# Refining a nanobody against an IrrE N-terminal-like domain-containing protein

The target is an IrrE N-terminal-like domain-containing protein from Gammaproteobacteria.

Target sequence: MEKAINTILNFFDEISLPYQLVHLDDKTFLPGIKIDNGGLLIDTEKLLHPGDLLHEAGHIAINPPADRTELSGDMKYAGHTGAEETAAIAWSYAACKYINLDVTVLFHKEGYKGGSSNMIDAFESGGGFGFPLLQYWQMCEANGTPEGYPKMKVWLRSN

Starting nanobody, numbered sequentially like the target: QVQLVESGGGLVQAGDSLRVSCAGSGFSFSDYAMGWFRQAPGKEREFVASIIDDDFPLYADSVRGRFTISRDNAESMMYLQMNSLKPEDTAVYYCAALLIERNEGGYPIRTIYWGQGTQVTVSS

Modelled complex:
């Protein structure tokens, strides 16, 4: 638990993704996480699933910088499209691979139907959704080559 | 219950065209990302084409210009038109959909649903 959180926070520092460790008084949709003004507010004592940090970071990362300051609350339910959700998932998987985090930390059973096996099988076999959007935004190259997805060229979308 | 069923596979000659279909039930096609993947013997499953919320098709480089993905949301059908087929296109073709659902507590649940696949064989 704590080791996974620290690994993820070190990654956020590396890529300059904004976050702040706080105490969250109000109930949040995802325990211990809130998107606020284009960054993450994180209550590590309330956080249940460290992998949710990567997923929520993905929503921030795939938005152009001009749009990030208006990101607040649960992005999935604040008008996000299914396309943006699939891109955020693909981004978070790539992050898992980059930081050598166990993918079951990301694809945990409470957030992924049928346990995590469908998602793990899809991404580990190169069949995951969402990476074509990351490729379209020039954040990665096509899968199936040594330099392609899940390797990323950039972690934060520039435009 | 979410179901995806592929059909339309078969044996064809190099240079031929073939259309494979995916019939879906238990969800609204227009709300979710859908796509085609394929797996040749001894290889990993690979992306072929996808249709995402805005009907913006994306293609793997190996099929761009030869394959066309489309869907008919009213009929709950997705299609892959495969032209100028090559022996390298021989594979089991799978349709897939990424759904976002909620459990009883409202927590978001994400899953990929796969069909059972349809075999496409391209002989030289």
């Amino acid at each position: 638990m704590e080791k996974a959180i620290n690994t993820i926070l070190n990654f956020f520092d590396e890529i300059s993704l904004p976050y702040q460790l706080v105490h969250l008084d109000d109930k949040t949709f995802l325990p211990g996480i809130k998107i606020d003004n284009g960054g993450l507010l994180i209550d590590t004592e309330k956080l249940l699933h460290p992998g949710d940090l990567l997923h929520e970071a993905g929503h921030i990362a795939i938005n152009p910088p001009a749009d990030r300051t208006e990101l607040s609350g649960d992005m999935k339910y604040a008008g996000h499209t299914g396309a943006e959700e699939t891109a955020a998932i693909a981004w978070s998987y790539a992050a898992c691979k980059y930081i050598n985090l166990d993918v079951t930390v990301l694809f945990h059973k409470e957030g992924y139907k049928g346990g995590s096996s469908n998602m793990i099988d899809a991404f580990e076999s190169g069949g995951g959704f969402g990476f074509p959007l990351l490729q379209y935004w020039q954040m990665c190259e096509a899968n199936g080559t040594p330099e392609g997805y899940p390797k990323m060229k950039v972690w934060l979308r520039s435009n | 219950q979410v179901q995806l069923v592929e059909s339309g596979g078969g044996l064809v000659q190099a240079g031929d065209s073939l259309r494979v279909s995916c019939a879906g039930s238990g969800f609204s096609f227009s709300d979710y990302a859908m796509g085609w993947f394929r797996q040749a013997p001894g290889k990993e499953r690979e992306f072929v084409a996808s249709i995402i919320d805005d009907d913006f098709p994306l293609y793997a480089d190996s099929v761009r210009g030869r394959f066309t993905i489309s869907r008919d949301n009213a009929e709950s059908m997705m299609y892959l038109q495969m032209n100028s087929l090559k022996p390298e296109d021989t594979a089991v073709y799978y349709c897939a959909a990424l759904l976002i659902e909620r459990n009883e507590g409202g927590y978001p649940i994400r899953t990929i649903y796969w069909g059972q696949g349809t075999q496409v064989t391209v002989s030289s």

All structures and binding changes here are computed predictions, not experimental observations.

## Trial 1

The binder's CDR3 takes three swaps: Leu98 to Asn, Arg110 to Pro and Tyr113 to Leu. On the target, Leu98 contacts Thr86, Ile89 and Phe129, Arg110 forms a salt bridge with Glu85, and Tyr113 hydrogen-bonds to Lys113. What are these swaps likely to do to binding?

Result: Likely diminish it greatly.

No reliable complex emerges. Losing hydrophobic packing, a charge pair or proline's missing backbone hydrogen could each contribute.

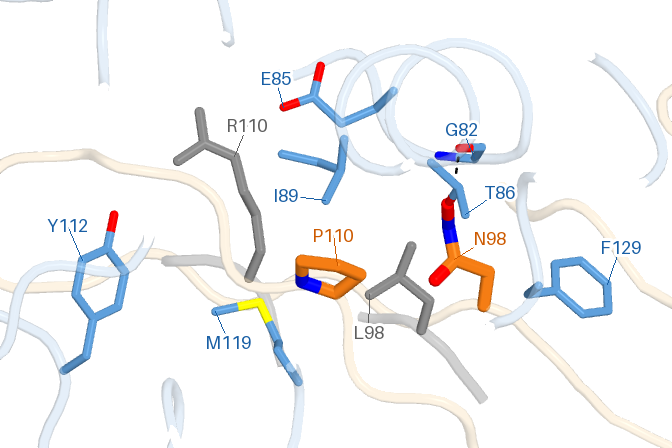
Arg110 to Pro and Leu98 to Asn near target Glu85, Ile89 and Phe129, with old side chains gray, new ones orange and target residues blue. Dashes in these pictures mark polar contacts in a single prediction; the text follows the consensus of the predictions, so the two can differ.

## Trial 2

The swaps are Ile52 to Phe, Leu98 to Ile and Asn103 to Asp. Ile52, in CDR2, rests on target Ala83 and Leu133, Leu98 meets target Thr86, Ile89 and Phe129, and Asn103 grazes target Glu110. How should this variant rank against the starting design in predicted binding?

Result: Far below it.

Again the binder cannot be placed reliably, leaving no contacts to explain the loss.

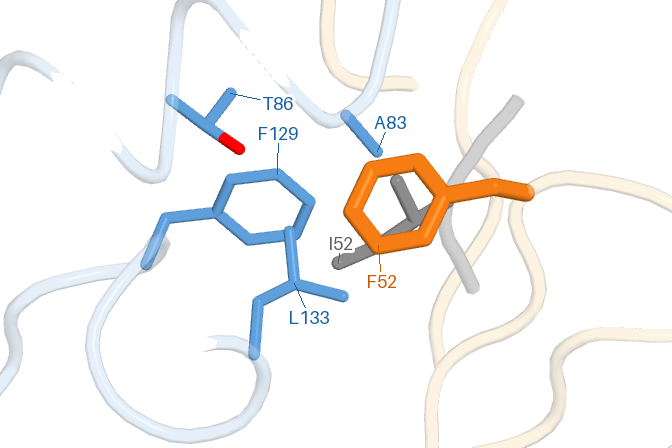
Ile52 to Phe near target Ala83, Thr86 and Leu133.

## Trial 3

CDR3 changes Ala97 to Phe and Tyr107 to Asn. Ala97 brushes target Phe129, while Tyr107 lies against target Leu30, Pro31, His108 and Gly111 and hydrogen-bonds to Asp52. Are the swaps predicted to impair binding?

Result: No, binding stays about the same, and the starting design is kept.

Phe97 still only brushes Phe129, and Asn107 gives up the tyrosine's packing and hydrogen bond. New contacts, from Leu58 to target Tyr136 and Trp114 to target Gly127, may compensate.

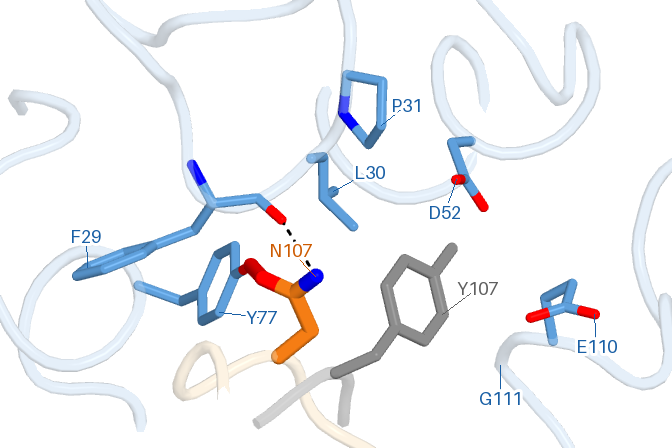
Tyr107 to Asn near target Leu30, Pro31 and Asp52.

## Trial 4

This trial changes Asp53 to Phe and Tyr107 to Val. Asp53, in CDR2, lightly touches target Gly82 and Ala83, and Tyr107 bonds to target Asp52. Is this variant predicted to bind worse than the best design so far?

Result: Yes, it is worse.

Neither new residue holds a contact, and Ile52 leaves target Leu133. Since losing Tyr107 was tolerated in trial 3, the CDR2 change may share responsibility.

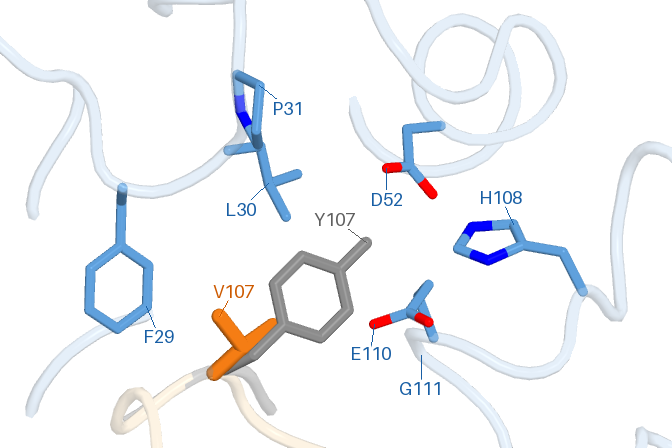
Tyr107 to Val near target Leu30, Asp52 and His108.

## Trial 5

The swaps are Ile52 to Tyr, Leu98 to Phe and Gly106 to Arg. On the target, Ile52 contacts Ala83 and Leu133, Leu98 contacts Thr86, Ile89 and Phe129, and Gly106 skims Phe29. Is the variant a stronger or weaker predicted binder than the best design so far?

Result: Much stronger, and all three swaps carry forward.

Tyr52 keeps the same partners, Phe98 additionally reaches target Glu85 and Met119, and Arg106 settles against target Pro31. The broad ring at 98 plausibly fills this largely hydrophobic patch better, though no swap is tested alone.

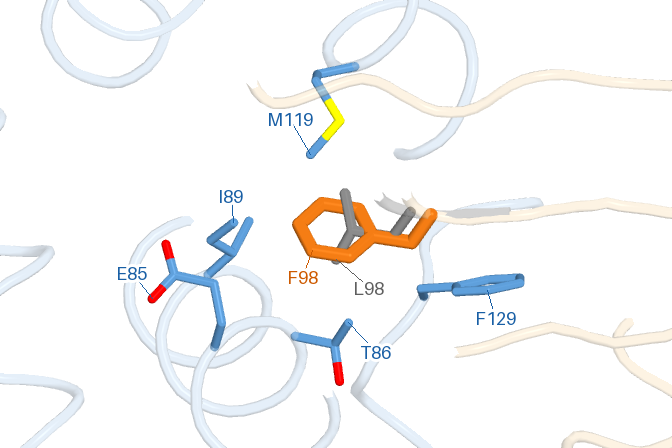
Leu98 to Phe among target Glu85, Thr86, Ile89, Met119 and Phe129.

## Trial 6

CDR3 changes Pro108 to Arg, Ile109 to Leu and Ile112 to Phe. The old residues contact target Phe29, Lys113 and Met119, respectively. What is the likely effect on binding?

Result: A large predicted loss.

Arg108 pairs with target Glu85, Leu109 moves onto target Thr86, Ile89 and Met119, and Phe112 meets target Ala122 and Phe129. The binder shifts, and Phe98 loses much of its packing. Removing the rigid proline may let the loop rearrange at Phe98's expense.

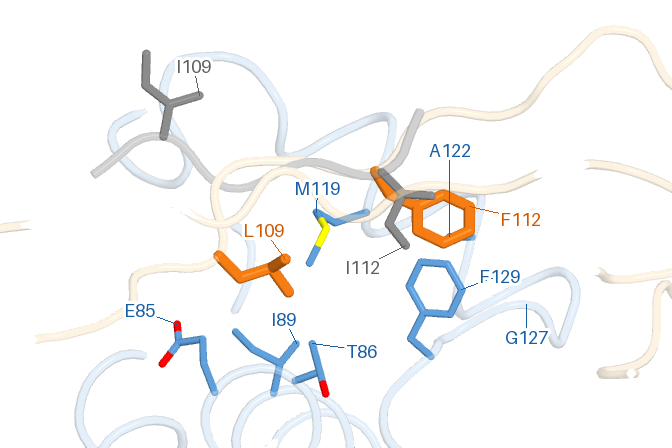
Ile112 to Phe and Ile109 to Leu near target Ile89, Met119 and Phe129.

## Trial 7

The swaps are Asn103 to Gln, Arg106 to Leu and Arg110 to Gly. Asn103 has no lasting contact and Arg106 leans on target Pro31. Arg110 pairs with target Glu85 and hydrogen-bonds to the backbone of target Gly111. Where should this variant rank in predicted binding?

Result: Below the best design so far.

All three replacements make only glancing contact. Glycine has no side chain to pair with Glu85, a likely cost, although the lost Pro31 contact may also matter.

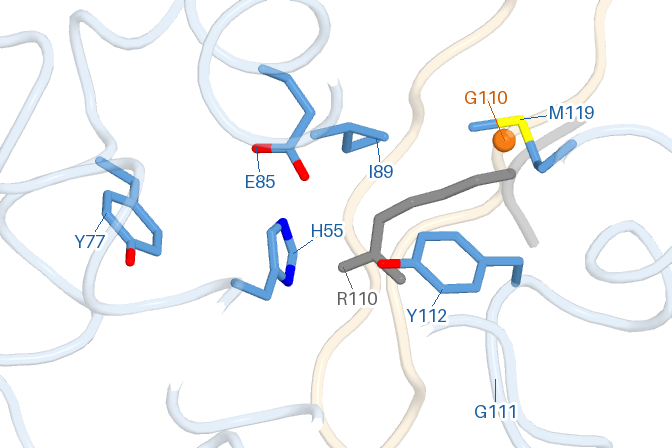
Arg110 to Gly near target Glu85, Gly111 and Tyr112.

## Trial 8

This trial changes Ile109 to Leu and Ile112 to Phe, at positions touching target Lys113 and Met119, respectively. Does the pair impair predicted binding?

Result: No, it is essentially unchanged, and neither swap is kept.

Leu109 stays on Lys113, while Phe112 trades Met119 for target Ala122 and Phe129. Trial 6 differed only by Pro108 to Arg, which implicates that swap in its large drop.

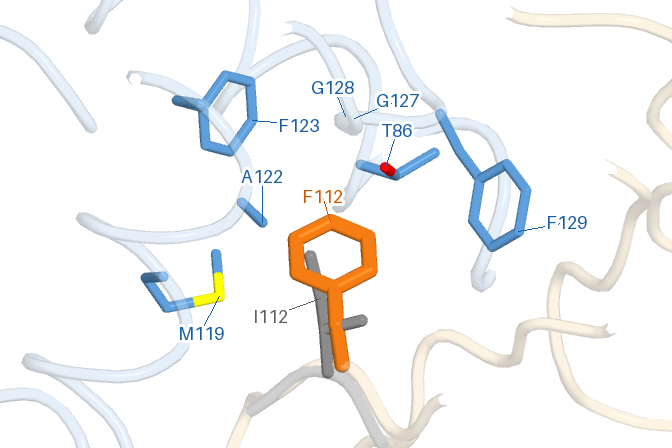
Ile112 to Phe near target Met119, Ala122 and Phe129.

## Trial 9

The swaps are Leu58 to Tyr and Tyr107 to Phe. Leu58, in CDR2, sits against target Pro132, Leu133 and Tyr136. Tyr107 nestles by target Leu30, His49 and His108, bonding to Asp52. Is the variant expected to bind worse than the best design so far?

Result: Yes, far worse.

Tyr58 loses Pro132. Phe107, lacking the hydroxyl, leaves Asp52 and lies against target His55 and Tyr112. That bond was dispensable in trial 3's different background, so crowding at 58 is also a plausible cause.

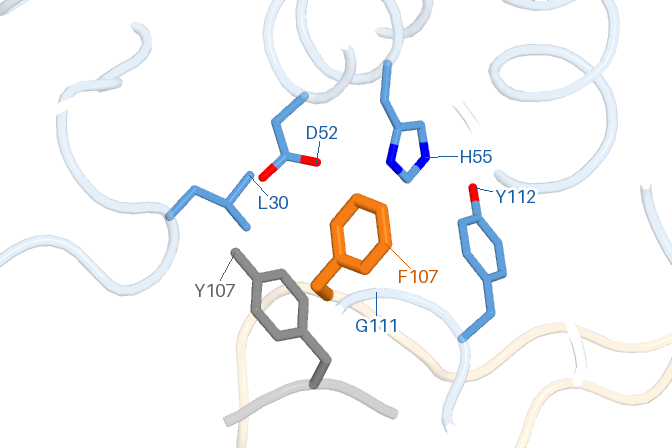
Tyr107 to Phe near target Leu30, Asp52 and His55, with the old binder laid onto the new pose.

## Trial 10

The swaps are Asp54 to Leu, Phe56 to Leu and Phe98 to Leu. In CDR2, Asp54 makes no stable contact and Phe56 meets target Tyr136. Phe98 spans the target patch from Glu85 to Phe129. Is predicted binding stronger or weaker?

Result: Weaker.

Leu54 reaches target Ala83 and Leu56 retains Tyr136, but Leu98 loses target Glu85 and Ile89. This fits a preference for a ring at 98, without proving it.

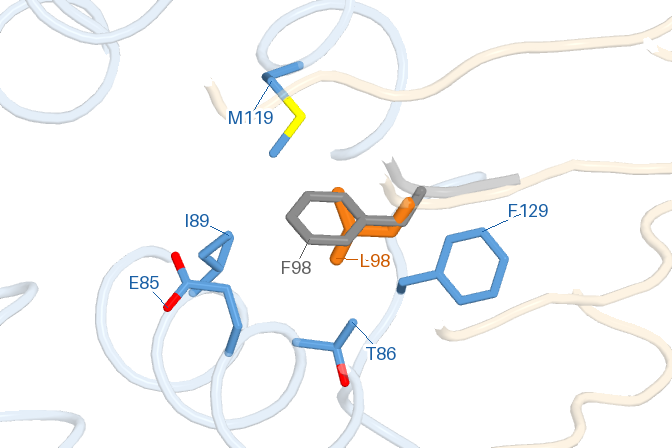
Phe98 to Leu near target Glu85, Ile89 and Phe129.

## Trial 11

This trial changes Asp53 to Glu, Asp54 to Leu and Phe98 to Tyr. Asp53 grazes target Thr81, Gly82 and Ala83, Asp54 has no regular partner, and Phe98 covers the patch around target Ile89. What is likely to happen to binding?

Result: Likely little, so the best design so far stands.

Glu53 hydrogen-bonds to the backbone of Gly82 and Ala83, and Leu54 finds no partner. Tyr98 preserves the phenylalanine's contacts, suggesting either ring fits.

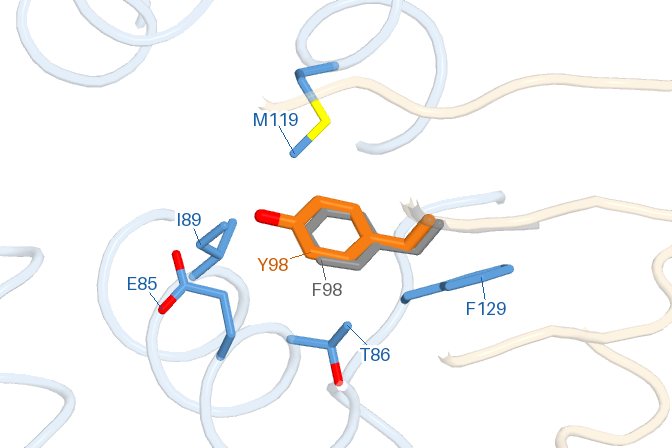
Phe98 to Tyr near target Thr86, Ile89 and Met119.

## Trial 12

The swaps are Phe56 to Tyr and Arg110 to Ser. Phe56 rests on target Tyr136, and Arg110 bridges to target Glu85. How should the variant rank against the best design so far?

Result: Far below it in predicted binding.

The binder shifts, and both new residues touch the target only faintly. Serine is short and uncharged, so the lost salt bridge probably contributes, perhaps alongside poorer packing at 56.

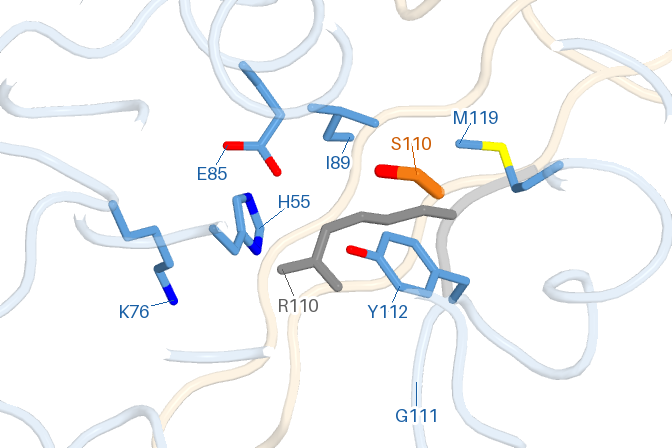
Arg110 to Ser near target Glu85, Ile89 and Tyr112.

## Trial 13

This trial changes Phe56 to Tyr and Arg106 to Phe, at positions contacting target Tyr136 and Pro31, respectively. Are the swaps expected to impair binding?

Result: Yes, severely.

Tyr56 loses steady contact, and Phe106 merely grazes target Phe29. Both Tyr56 variants fare poorly, hinting that its hydroxyl is unwelcome, but each also removes an arginine.

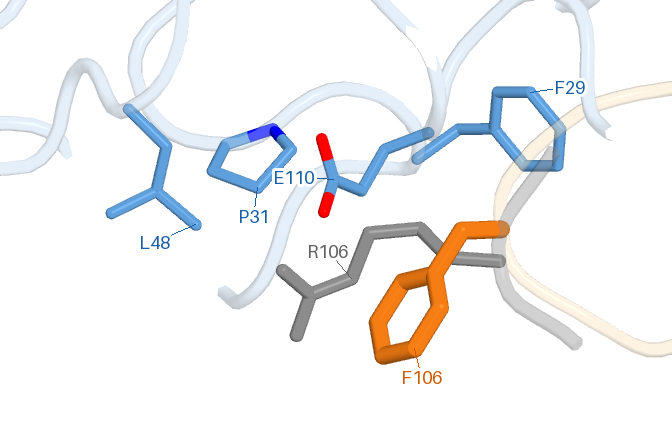
Arg106 to Phe near target Phe29 and Pro31.

## Trial 14

The swaps are Asp53 to Ser, Pro108 to Gln and Ile112 to Val. Asp53 skims the target around Gly82, Pro108 contacts target Phe29, and Ile112 contacts target Met119. Is this a worse predicted binder than the best design so far?

Result: Yes, it is worse.

Ser53 makes no lasting contact, Gln108 keeps Phe29, and Val112 moves to target Asn118. As in trial 6, the binder shifts and Phe98 loses packing, again suggesting that proline holds the loop's shape.

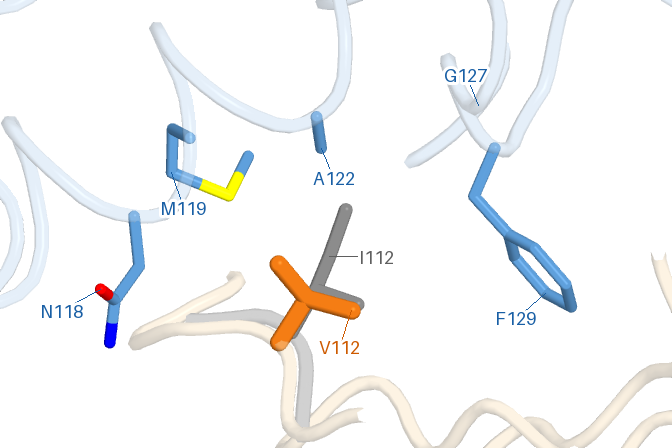
Ile112 to Val near target Asn118 and Met119.

## Trial 15

CDR3 changes Ile100 to Tyr and Ile109 to Leu. Ile100 touches target Glu85, and Ile109 touches target Lys113. Is the variant predicted to be stronger or weaker than the best design so far?

Result: Stronger, and both swaps are kept.

Tyr100 retains Glu85 and extends over target Thr81 and Gly82, while Leu109 stays on Lys113. Arg106 gains packing with target Phe29 and Leu30 and a hydrogen bond to Phe29's backbone. Tyrosine's wider coverage is the likelier cause, since Leu109 belonged to a neutral pair in trial 8.

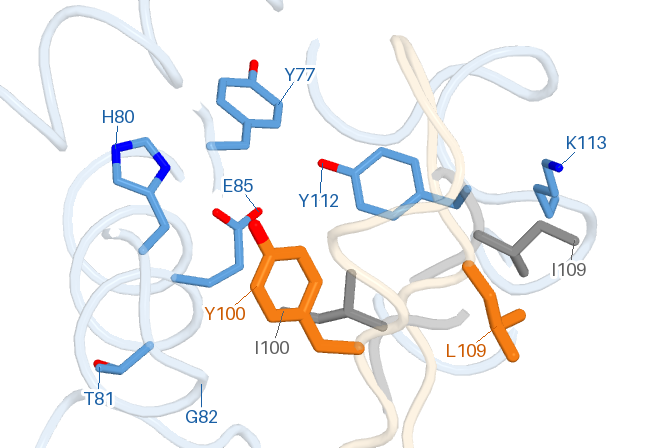
Ile100 to Tyr and Ile109 to Leu near target Thr81, Gly82, Glu85 and Lys113.

## What this target wants

The best design overall comes from trial 15 and carries Tyr52, Phe98, Tyr100, Arg106 and Leu109. Its modelled interface is confident, and its predicted binding far exceeds the starting design's.

Final sequence: QVQLVESGGGLVQAGDSLRVSCAGSGFSFSDYAMGWFRQAPGKEREFVASIYDDDFPLYADSVRGRFTISRDNAESMMYLQMNSLKPEDTAVYYCAAFLYERNEGRYPLRTIYWGQGTQVTVSS

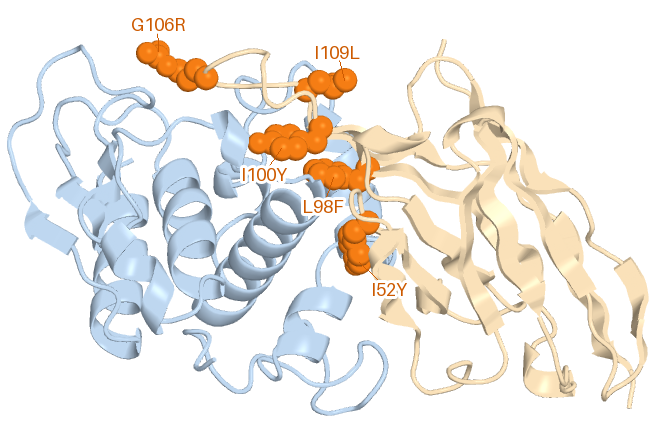
The final complex, with the target pale blue, the binder pale orange and side chains that differ from the start as orange spheres.

The predictions favor an aromatic ring at binder position 98, over target Ile89, Met119 and Phe129, and tyrosine at 100, beside target Gly82. They also favor Arg110 for target Glu85, Arg106 along target Phe29 to Pro31, and Pro108, apparently for loop shape. Tyr107 is worth keeping near target Asp52, though its evidence is mixed. In CDR2, they favor Tyr52, Phe56 and Leu58 against the largely hydrophobic surface around target Leu133 and Tyr136. Positions 109 and 112 appear to accept some hydrophobic alternatives.

The predictions discourage nonaromatic residues at 98, replacing either arginine or Pro108, and tyrosine at 56 or 58. Most of these preferences are inferred from swaps made in combination.